Side chain replacements in a nanobody against ribonuclease VapC

The target is ribonuclease VapC: MSAAQFLIYTSALARFLRGDAGQYGWDRAAAAGLIATCPVTELEFFYSARSAEDRARGIEDMRLLFGRVPVDDRACDRAWRVQELLTRKGQHRSAGAVDLVVAATAELQGLTLLHRGRDFDCIAAVTGQPLQWYGADPGK

The starting nanobody, numbered sequentially along its chain: QLQLVESGGGLVQAGGSLRLSCTASGSILIMGWFRQGPGKEREFVAYILRSGRIKYYADSVKGRFTISRDNAKNTLYLQMNSLKSEDTAVYYCAAKLKLSGDYAVWGKGTRVTVSS

Computed backbone of the complex, before any changes:
Amino acid sequence: MSAAQFLIYTSALARFLRGDAGQYGWDRAAAAGLIATCPVTELEFFYSARSAEDRARGIEDMRLLFGRVPVDDRACDRAWRVQELLTRKGQHRSAGAVDLVVAATAELQGLTLLHRGRDFDCIAAVTGQPLQWYGADPGK
Amino acid sequence: QLQLVESGGGLVQAGGSLRLSCTASGSILIMGWFRQGPGKEREFVAYILRSGRIKYYADSVKGRFTISRDNAKNTLYLQMNSLKSEDTAVYYCAAKLKLSGDYAVWGKGTRVTVSS
């Protein structure tokens, strides 16, 4: 069982793997077992792999750094409901399908979503789920 | 039966540099350096993943120490620059299978003494 508190999303994951995690203490959080990824985030991240070798090295690093949580059976239904609520506010185009499923996974697993994109702000406004910016607060 | 052997310790003047090595008997996923000063608890110094891309340092050594590894030789290095008397310690090489797990294999250590 993972002691995870955060679900890391693709943009934050990319920054973490470039080696800047220590600047904001996320290297210590990973060492404490506090950060997890999920299959959808992994698929999205490895879309950009440059080769099979590059992918294999990235997988090794990811498995050493993070716990892994499943996409809950209910995640697609929750993502569907959130898209409905966003549509009522005219905001449905602000969140892609992957964003919705990842946010639903974090919500259903009780994890804070660790991210570097503004894509999740509209989702959290509807769900009330906790978000955490990966780096220093963006100040905007 | 994984074994870790440190070398490179010695006496060095404050402000000086020293390079420690740790030779492993096999390929290791996560390797790290720890140290224990006189009368102190063992403390974390740095670790590095097998890829060599991911490495992290204790705040007390950032900017002065560099961890690296040569996987062809199964060897871990610690380059120590701008040494201070506070860096005096026995330095240990350690290995583990997962970042959130415990270090399972330890070397016997190599002594570093920083004189004023």

Nothing here has been assayed; all structures and effects on binding are a model's predictions.

The first mutant puts tyrosine in place of both Leu29 and Leu49 of the binder. Leu29 rests on target Leu64, and Leu49 on target Asp61, Leu64 and Leu65. It ranks worse than the starting design, which remains the template, the best design so far. The model cannot place the mutant reliably. The larger rings may crowd the surface around Leu64, but neither can be blamed separately.

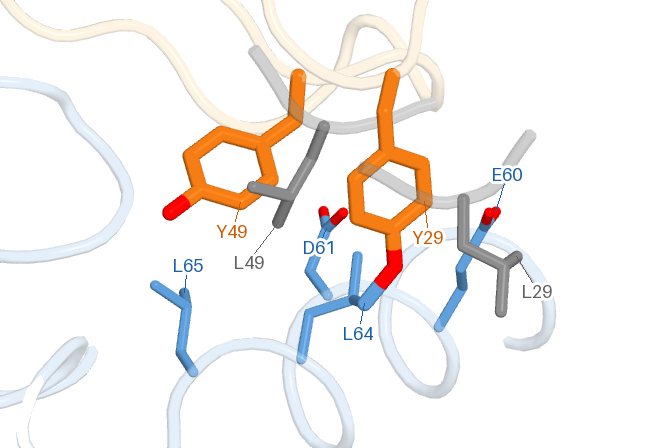
Tyrosine in place of Leu29 and Leu49, with old side chains gray, new ones orange, and target Glu60, Asp61, Leu64 and Leu65 blue. The close-ups each come from a single predicted structure, whose polar contacts are dashed; a bond that most other predictions lack is treated as absent in the text.

Next is lysine in place of binder Leu29, which lies against target Leu64. This comes out ahead in the prediction and becomes the template. Lys29 keeps the same contact. Its hydrocarbon stem can plausibly stand in for leucine while its charge suits the acidic target helix nearby, although no new salt bridge appears.

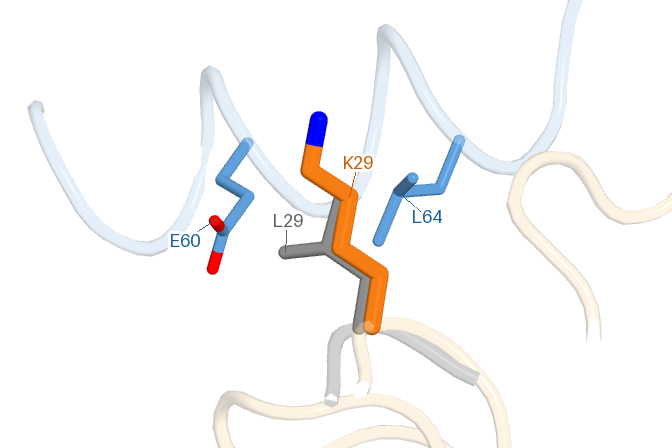
Lysine in place of Leu29, with target Glu60 and Leu64.

Phenylalanine now goes in place of both Lys29 and Leu99 of the binder. Lys29 touches target Leu64, while Leu99 nestles against target Ala30, Ala31 and Leu65 and shares a backbone hydrogen bond with Leu64. The mutant ranks far worse, with no dependable binding geometry. Aromatic bulk may fit poorly at either site or both.

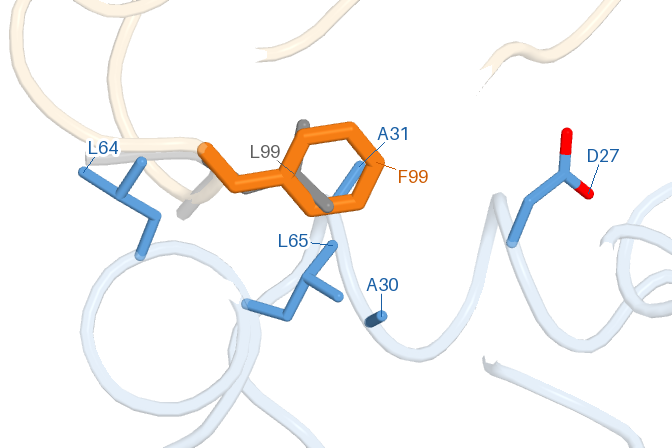
Phenylalanine in place of Leu99, with target Ala30, Ala31, Leu64 and Leu65.

Tryptophan in place of binder Arg53 changes a residue that forms a salt bridge with target Asp54 but also sits near the like charge of target Arg57. Predicted affinity decreases sharply, and the docking becomes uncertain. Losing the bridge probably costs more than relieving the repulsion gains.

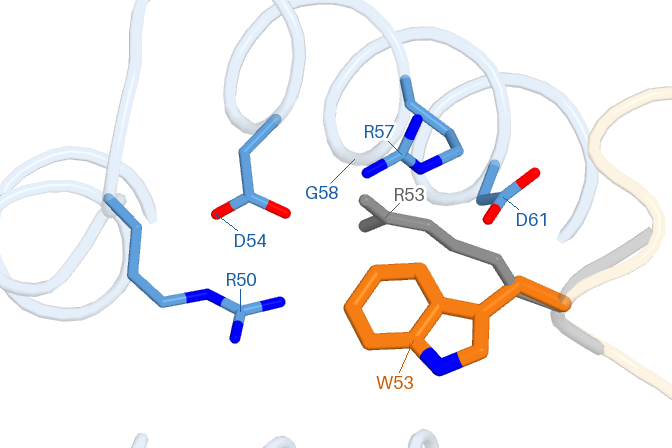
Tryptophan in place of Arg53, with target Asp54, Arg57 and Asp61.

Another mutant combines valine in place of binder Arg53, the partner of target Asp54, with leucine in place of binder Ser100, which grazes target Ala30 through Gly33. It underperforms badly in silico and has no trustworthy pose. The missing charge pair is a reasonable suspect, though the leucine could contribute.

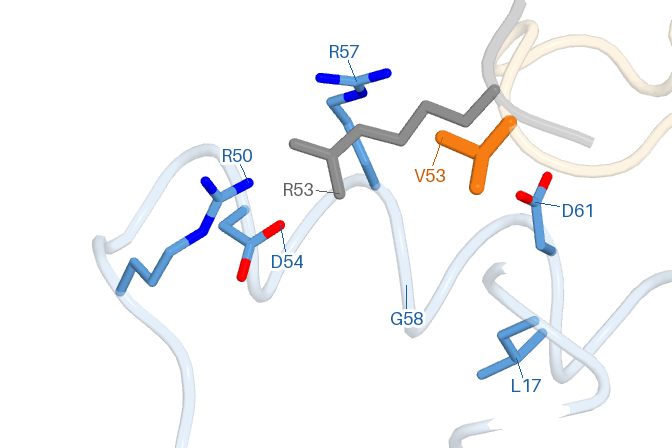
Valine in place of Arg53, with target Leu17, Asp54, Arg57 and Asp61.

The binder next takes glutamine in place of Tyr56 and glutamate in place of Asp102. Tyr56 lies on target Phe16, Ala21 and Asp27, whereas Asp102 has no lasting contact. The pair ranks better, and both replacements enter the template. Gln56 keeps only the Asp27 contact, Glu102 stays unengaged, and binder Lys98 now leans on target Leu64. The smaller residue at 56 may let the binder settle differently, but the two effects cannot be separated.

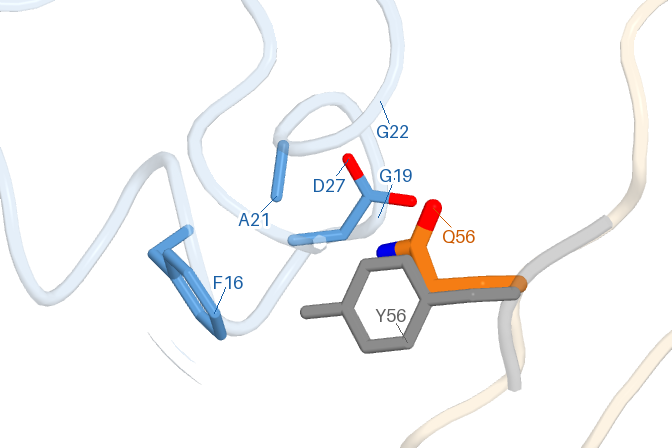
Glutamine in place of Tyr56, with target Phe16, Ala21 and Asp27.

Valine goes in place of both Leu99 and Ser100 of the binder. The leucine contacts target Ala30, Ala31 and Leu65, and the serine skims Ala30 through Gly33. This mutant comes out far behind in the prediction. Val99 keeps the backbone bond and trades Ala30 for Leu64, Val100 meets Ala31, and binder Lys98 loses a hydrogen bond to the backbone of target Phe66. Two adjacent beta-branched residues may distort the loop.

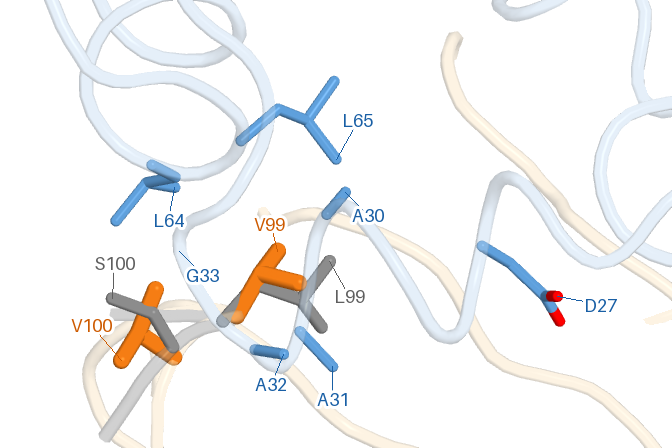
Valine in place of Leu99 and Ser100, with target Ala30, Ala31, Leu64 and Leu65.

Lysine in place of binder Arg50, which forms a salt bridge with target Glu60, comes with glycine in place of binder Ser100, lightly touching target Ala30 through Gly33. The result ranks far worse, and the model finds no convincing pose. Lysine may lack arginine's reach, or glycine may loosen the loop.

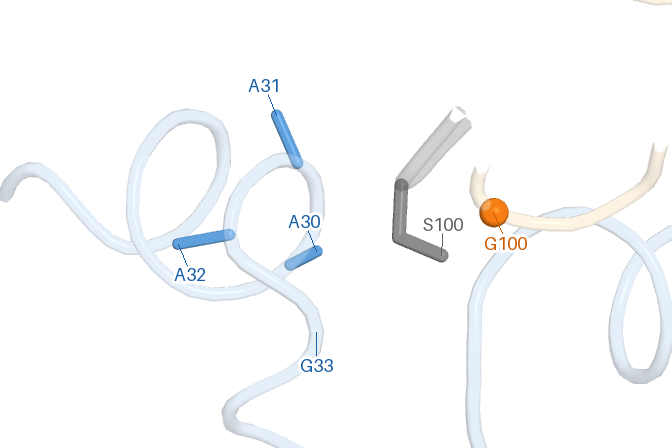
Glycine in place of Ser100, overlaid on the template's pose, with target Ala30 through Gly33.

The following mutant has lysine in place of binder Ser51, a hydrogen bond partner of target Asp61. Predicted affinity falls steeply, with no reliable contacts to inspect. Although lysine complements aspartate in charge, it is probably too long for a spot where a short hydroxyl already reaches.

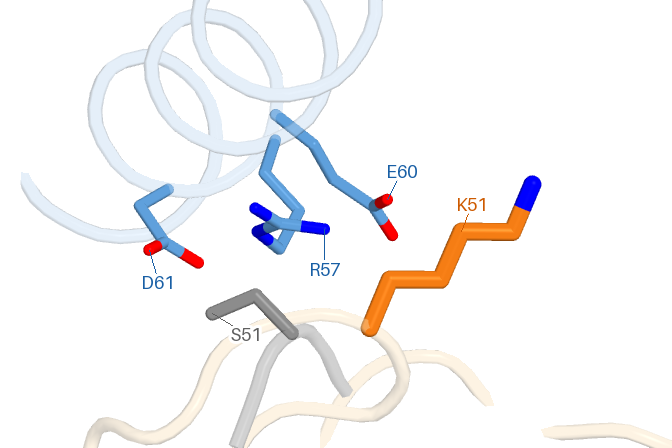
Lysine in place of Ser51, with target Arg57, Glu60 and Asp61.

Tyrosine is tried in place of binder Arg50, the charge partner of target Glu60. In silico it underperforms by a wide margin, and its placement is unresolved. A neutral phenol cannot form the salt bridge, which likely explains the drop.

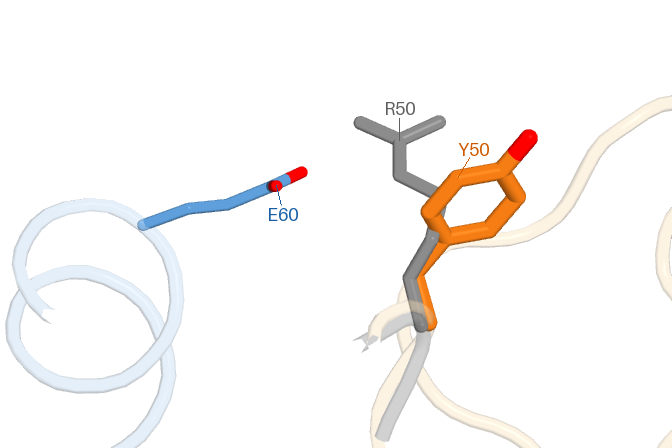
Tyrosine in place of Arg50, with target Glu60.

Asparagine in place of binder Ser100 alters a glancing contact with target Ala30 through Gly33. The mutant ranks worse. Asn100 sits against Ala31 and Gly33, but binder Lys98 loses both its contact with target Leu64 and its bond to the Phe66 backbone. Closer contact at 100 seems to come at the expense of a more useful neighbor.

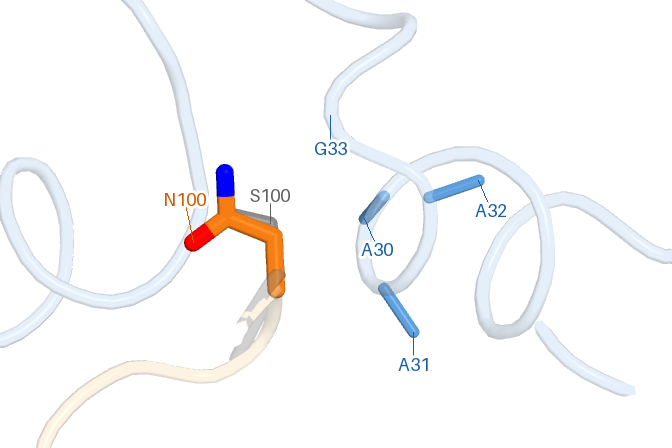
Asparagine in place of Ser100, with target Ala30 through Gly33.

Glutamate goes in place of binder Arg50, which pairs with target Glu60. The prediction puts it far behind the template. Glu50 now faces a like charge, and although binder Gln56 picks up target Gly19, binder Lys98 loses its bonds to the backbones of target Arg63 and Phe66. Repulsion may be shifting the binder enough to disturb another loop.

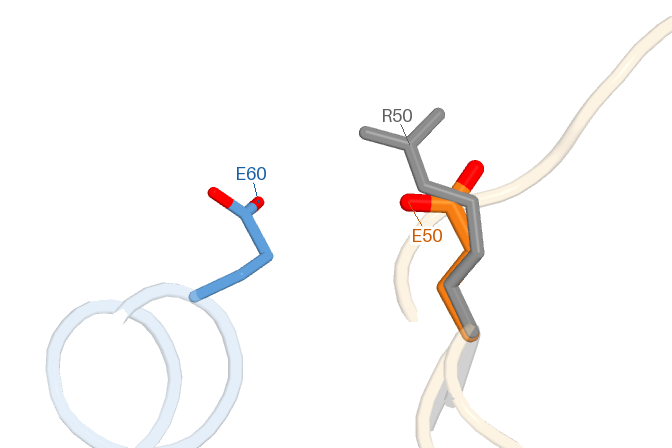
Glutamate in place of Arg50, with target Glu60.

Next comes glutamate in place of binder Leu97, which only brushes target Leu64. It outperforms the template in silico and is carried forward. Glu97 is just as marginal at the interface, so the contacts do not explain the gain.

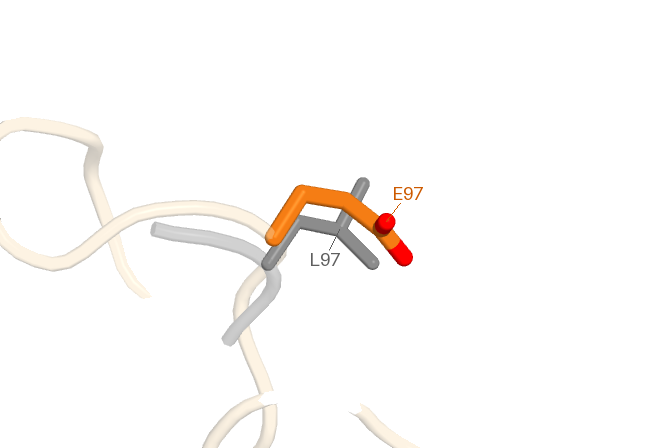
Glutamate in place of Leu97, with no target residue near enough to draw.

Tyrosine in place of binder Arg53 exchanges a side chain that bridges to target Asp54 and, in this template, also lies along target Arg57. The mutant ranks far worse and cannot be docked with confidence. As with tryptophan, a ring appears to be no substitute for the charge pair.

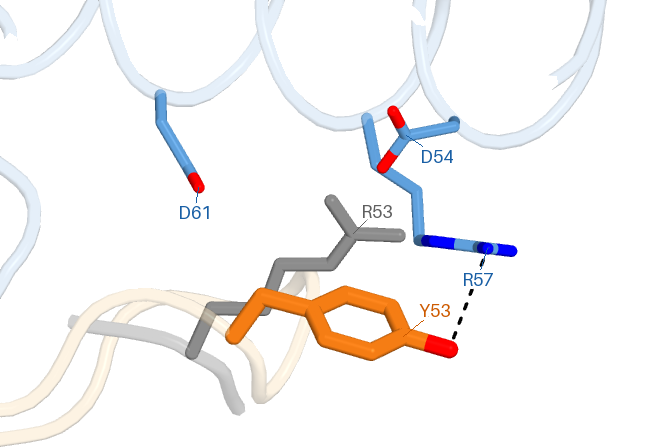
Tyrosine in place of Arg53, with target Asp54, Arg57 and Asp61.

The binder then receives valine in place of Lys29, which rests against target Leu64. A large decrease in predicted affinity follows. Val29 still touches Leu64, so contacts alone give no explanation. Since lysine also outranks leucine here, its length or charge may matter more than hydrophobicity.

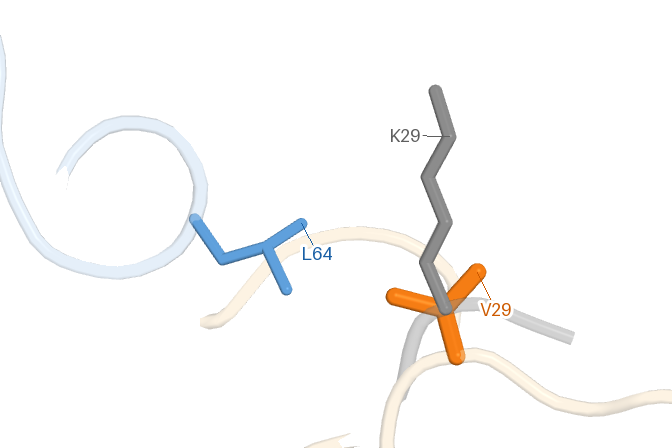
Valine in place of Lys29, with target Leu64.

Histidine goes in place of binder Leu49, which sits on target Asp61, Leu64 and Leu65. This comes out far behind in the prediction, without a credible pose. A flat, polar ring is presumably a poor match for the target's two leucines.

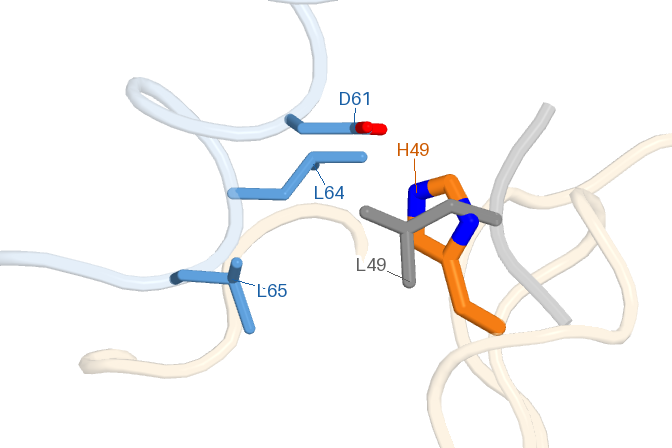
Histidine in place of Leu49, with target Asp61, Leu64 and Leu65.

Valine in place of binder Arg53, which contacts target Asp54 and Arg57, now appears alone. It ranks far worse. Val53 makes no stable contact, and while binder Arg50 adds packing against target Glu60, binder Lys98 loses its bonds to target Arg63 and Phe66. This replacement is therefore harmful without any change at 100, probably because the salt bridge helps hold the whole pose.

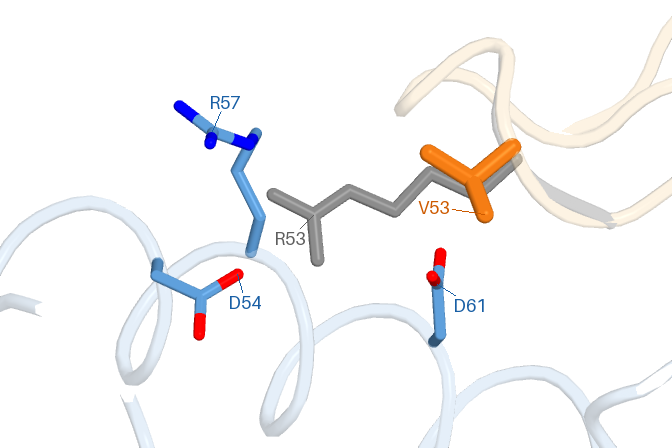
Valine in place of Arg53, with target Asp54, Arg57 and Asp61.

Aspartate in place of binder Leu99 changes the side chain lying among target Ala30, Ala31 and Leu65. The mutant underperforms heavily in silico, and its binding mode is unclear. Pushing a charge into this nonpolar patch would likely be costly.

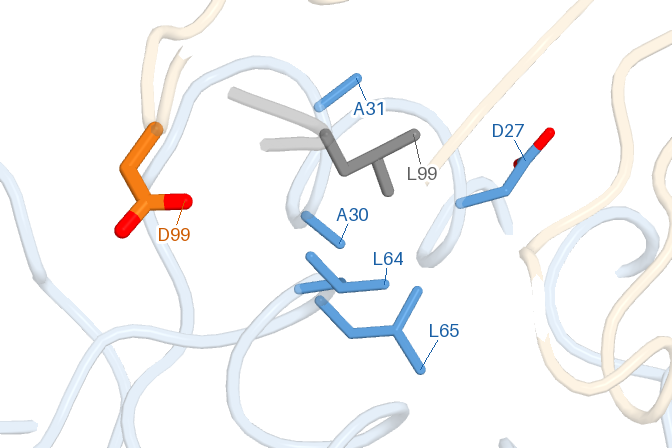
Aspartate in place of Leu99, overlaid on the template's pose, with target Ala30, Ala31 and Leu65.

The best design overall carries Lys29, Gln56, Glu97 and Glu102. It ranks far better than the start, and its interface is predicted with moderate confidence.

Its sequence is: QLQLVESGGGLVQAGGSLRLSCTASGSIKIMGWFRQGPGKEREFVAYILRSGRIKQYADSVKGRFTISRDNAKNTLYLQMNSLKSEDTAVYYCAAKEKLSGEYAVWGKGTRVTVSS

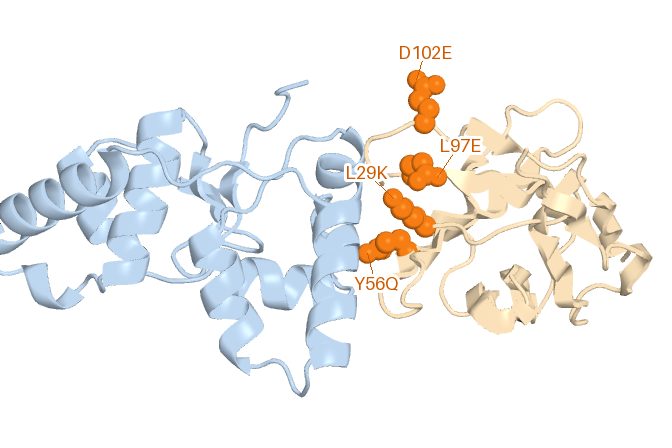
The final complex, with the target pale blue, the binder pale orange and side chains that differ from the start as orange spheres.

The predictions favor a binder that covers target Leu64 and Leu65 with aliphatic side chains and pairs with the acids along the same helix. Binder Ile30, Leu49, Ile54 and Leu99 supply the nonpolar surface, while binder Arg50, Ser51 and Arg53 meet target Glu60, Asp61 and Asp54, respectively. Binder Lys98 and the backbone of Leu99 hydrogen bond to the target's main chain, and several poorer mutants lose bonds from Lys98.

Elsewhere on the binder, the model prefers lysine at 29, glutamate at 97 and serine at 100, along with Gln56 and Glu102 as a pair. It disfavors giving up either arginine, putting lysine at 51, or introducing polarity at 49 or charge at 99. Added aromatic bulk at 29, 49 and 99 also fares poorly, though tyrosine and phenylalanine appear there only in double mutants.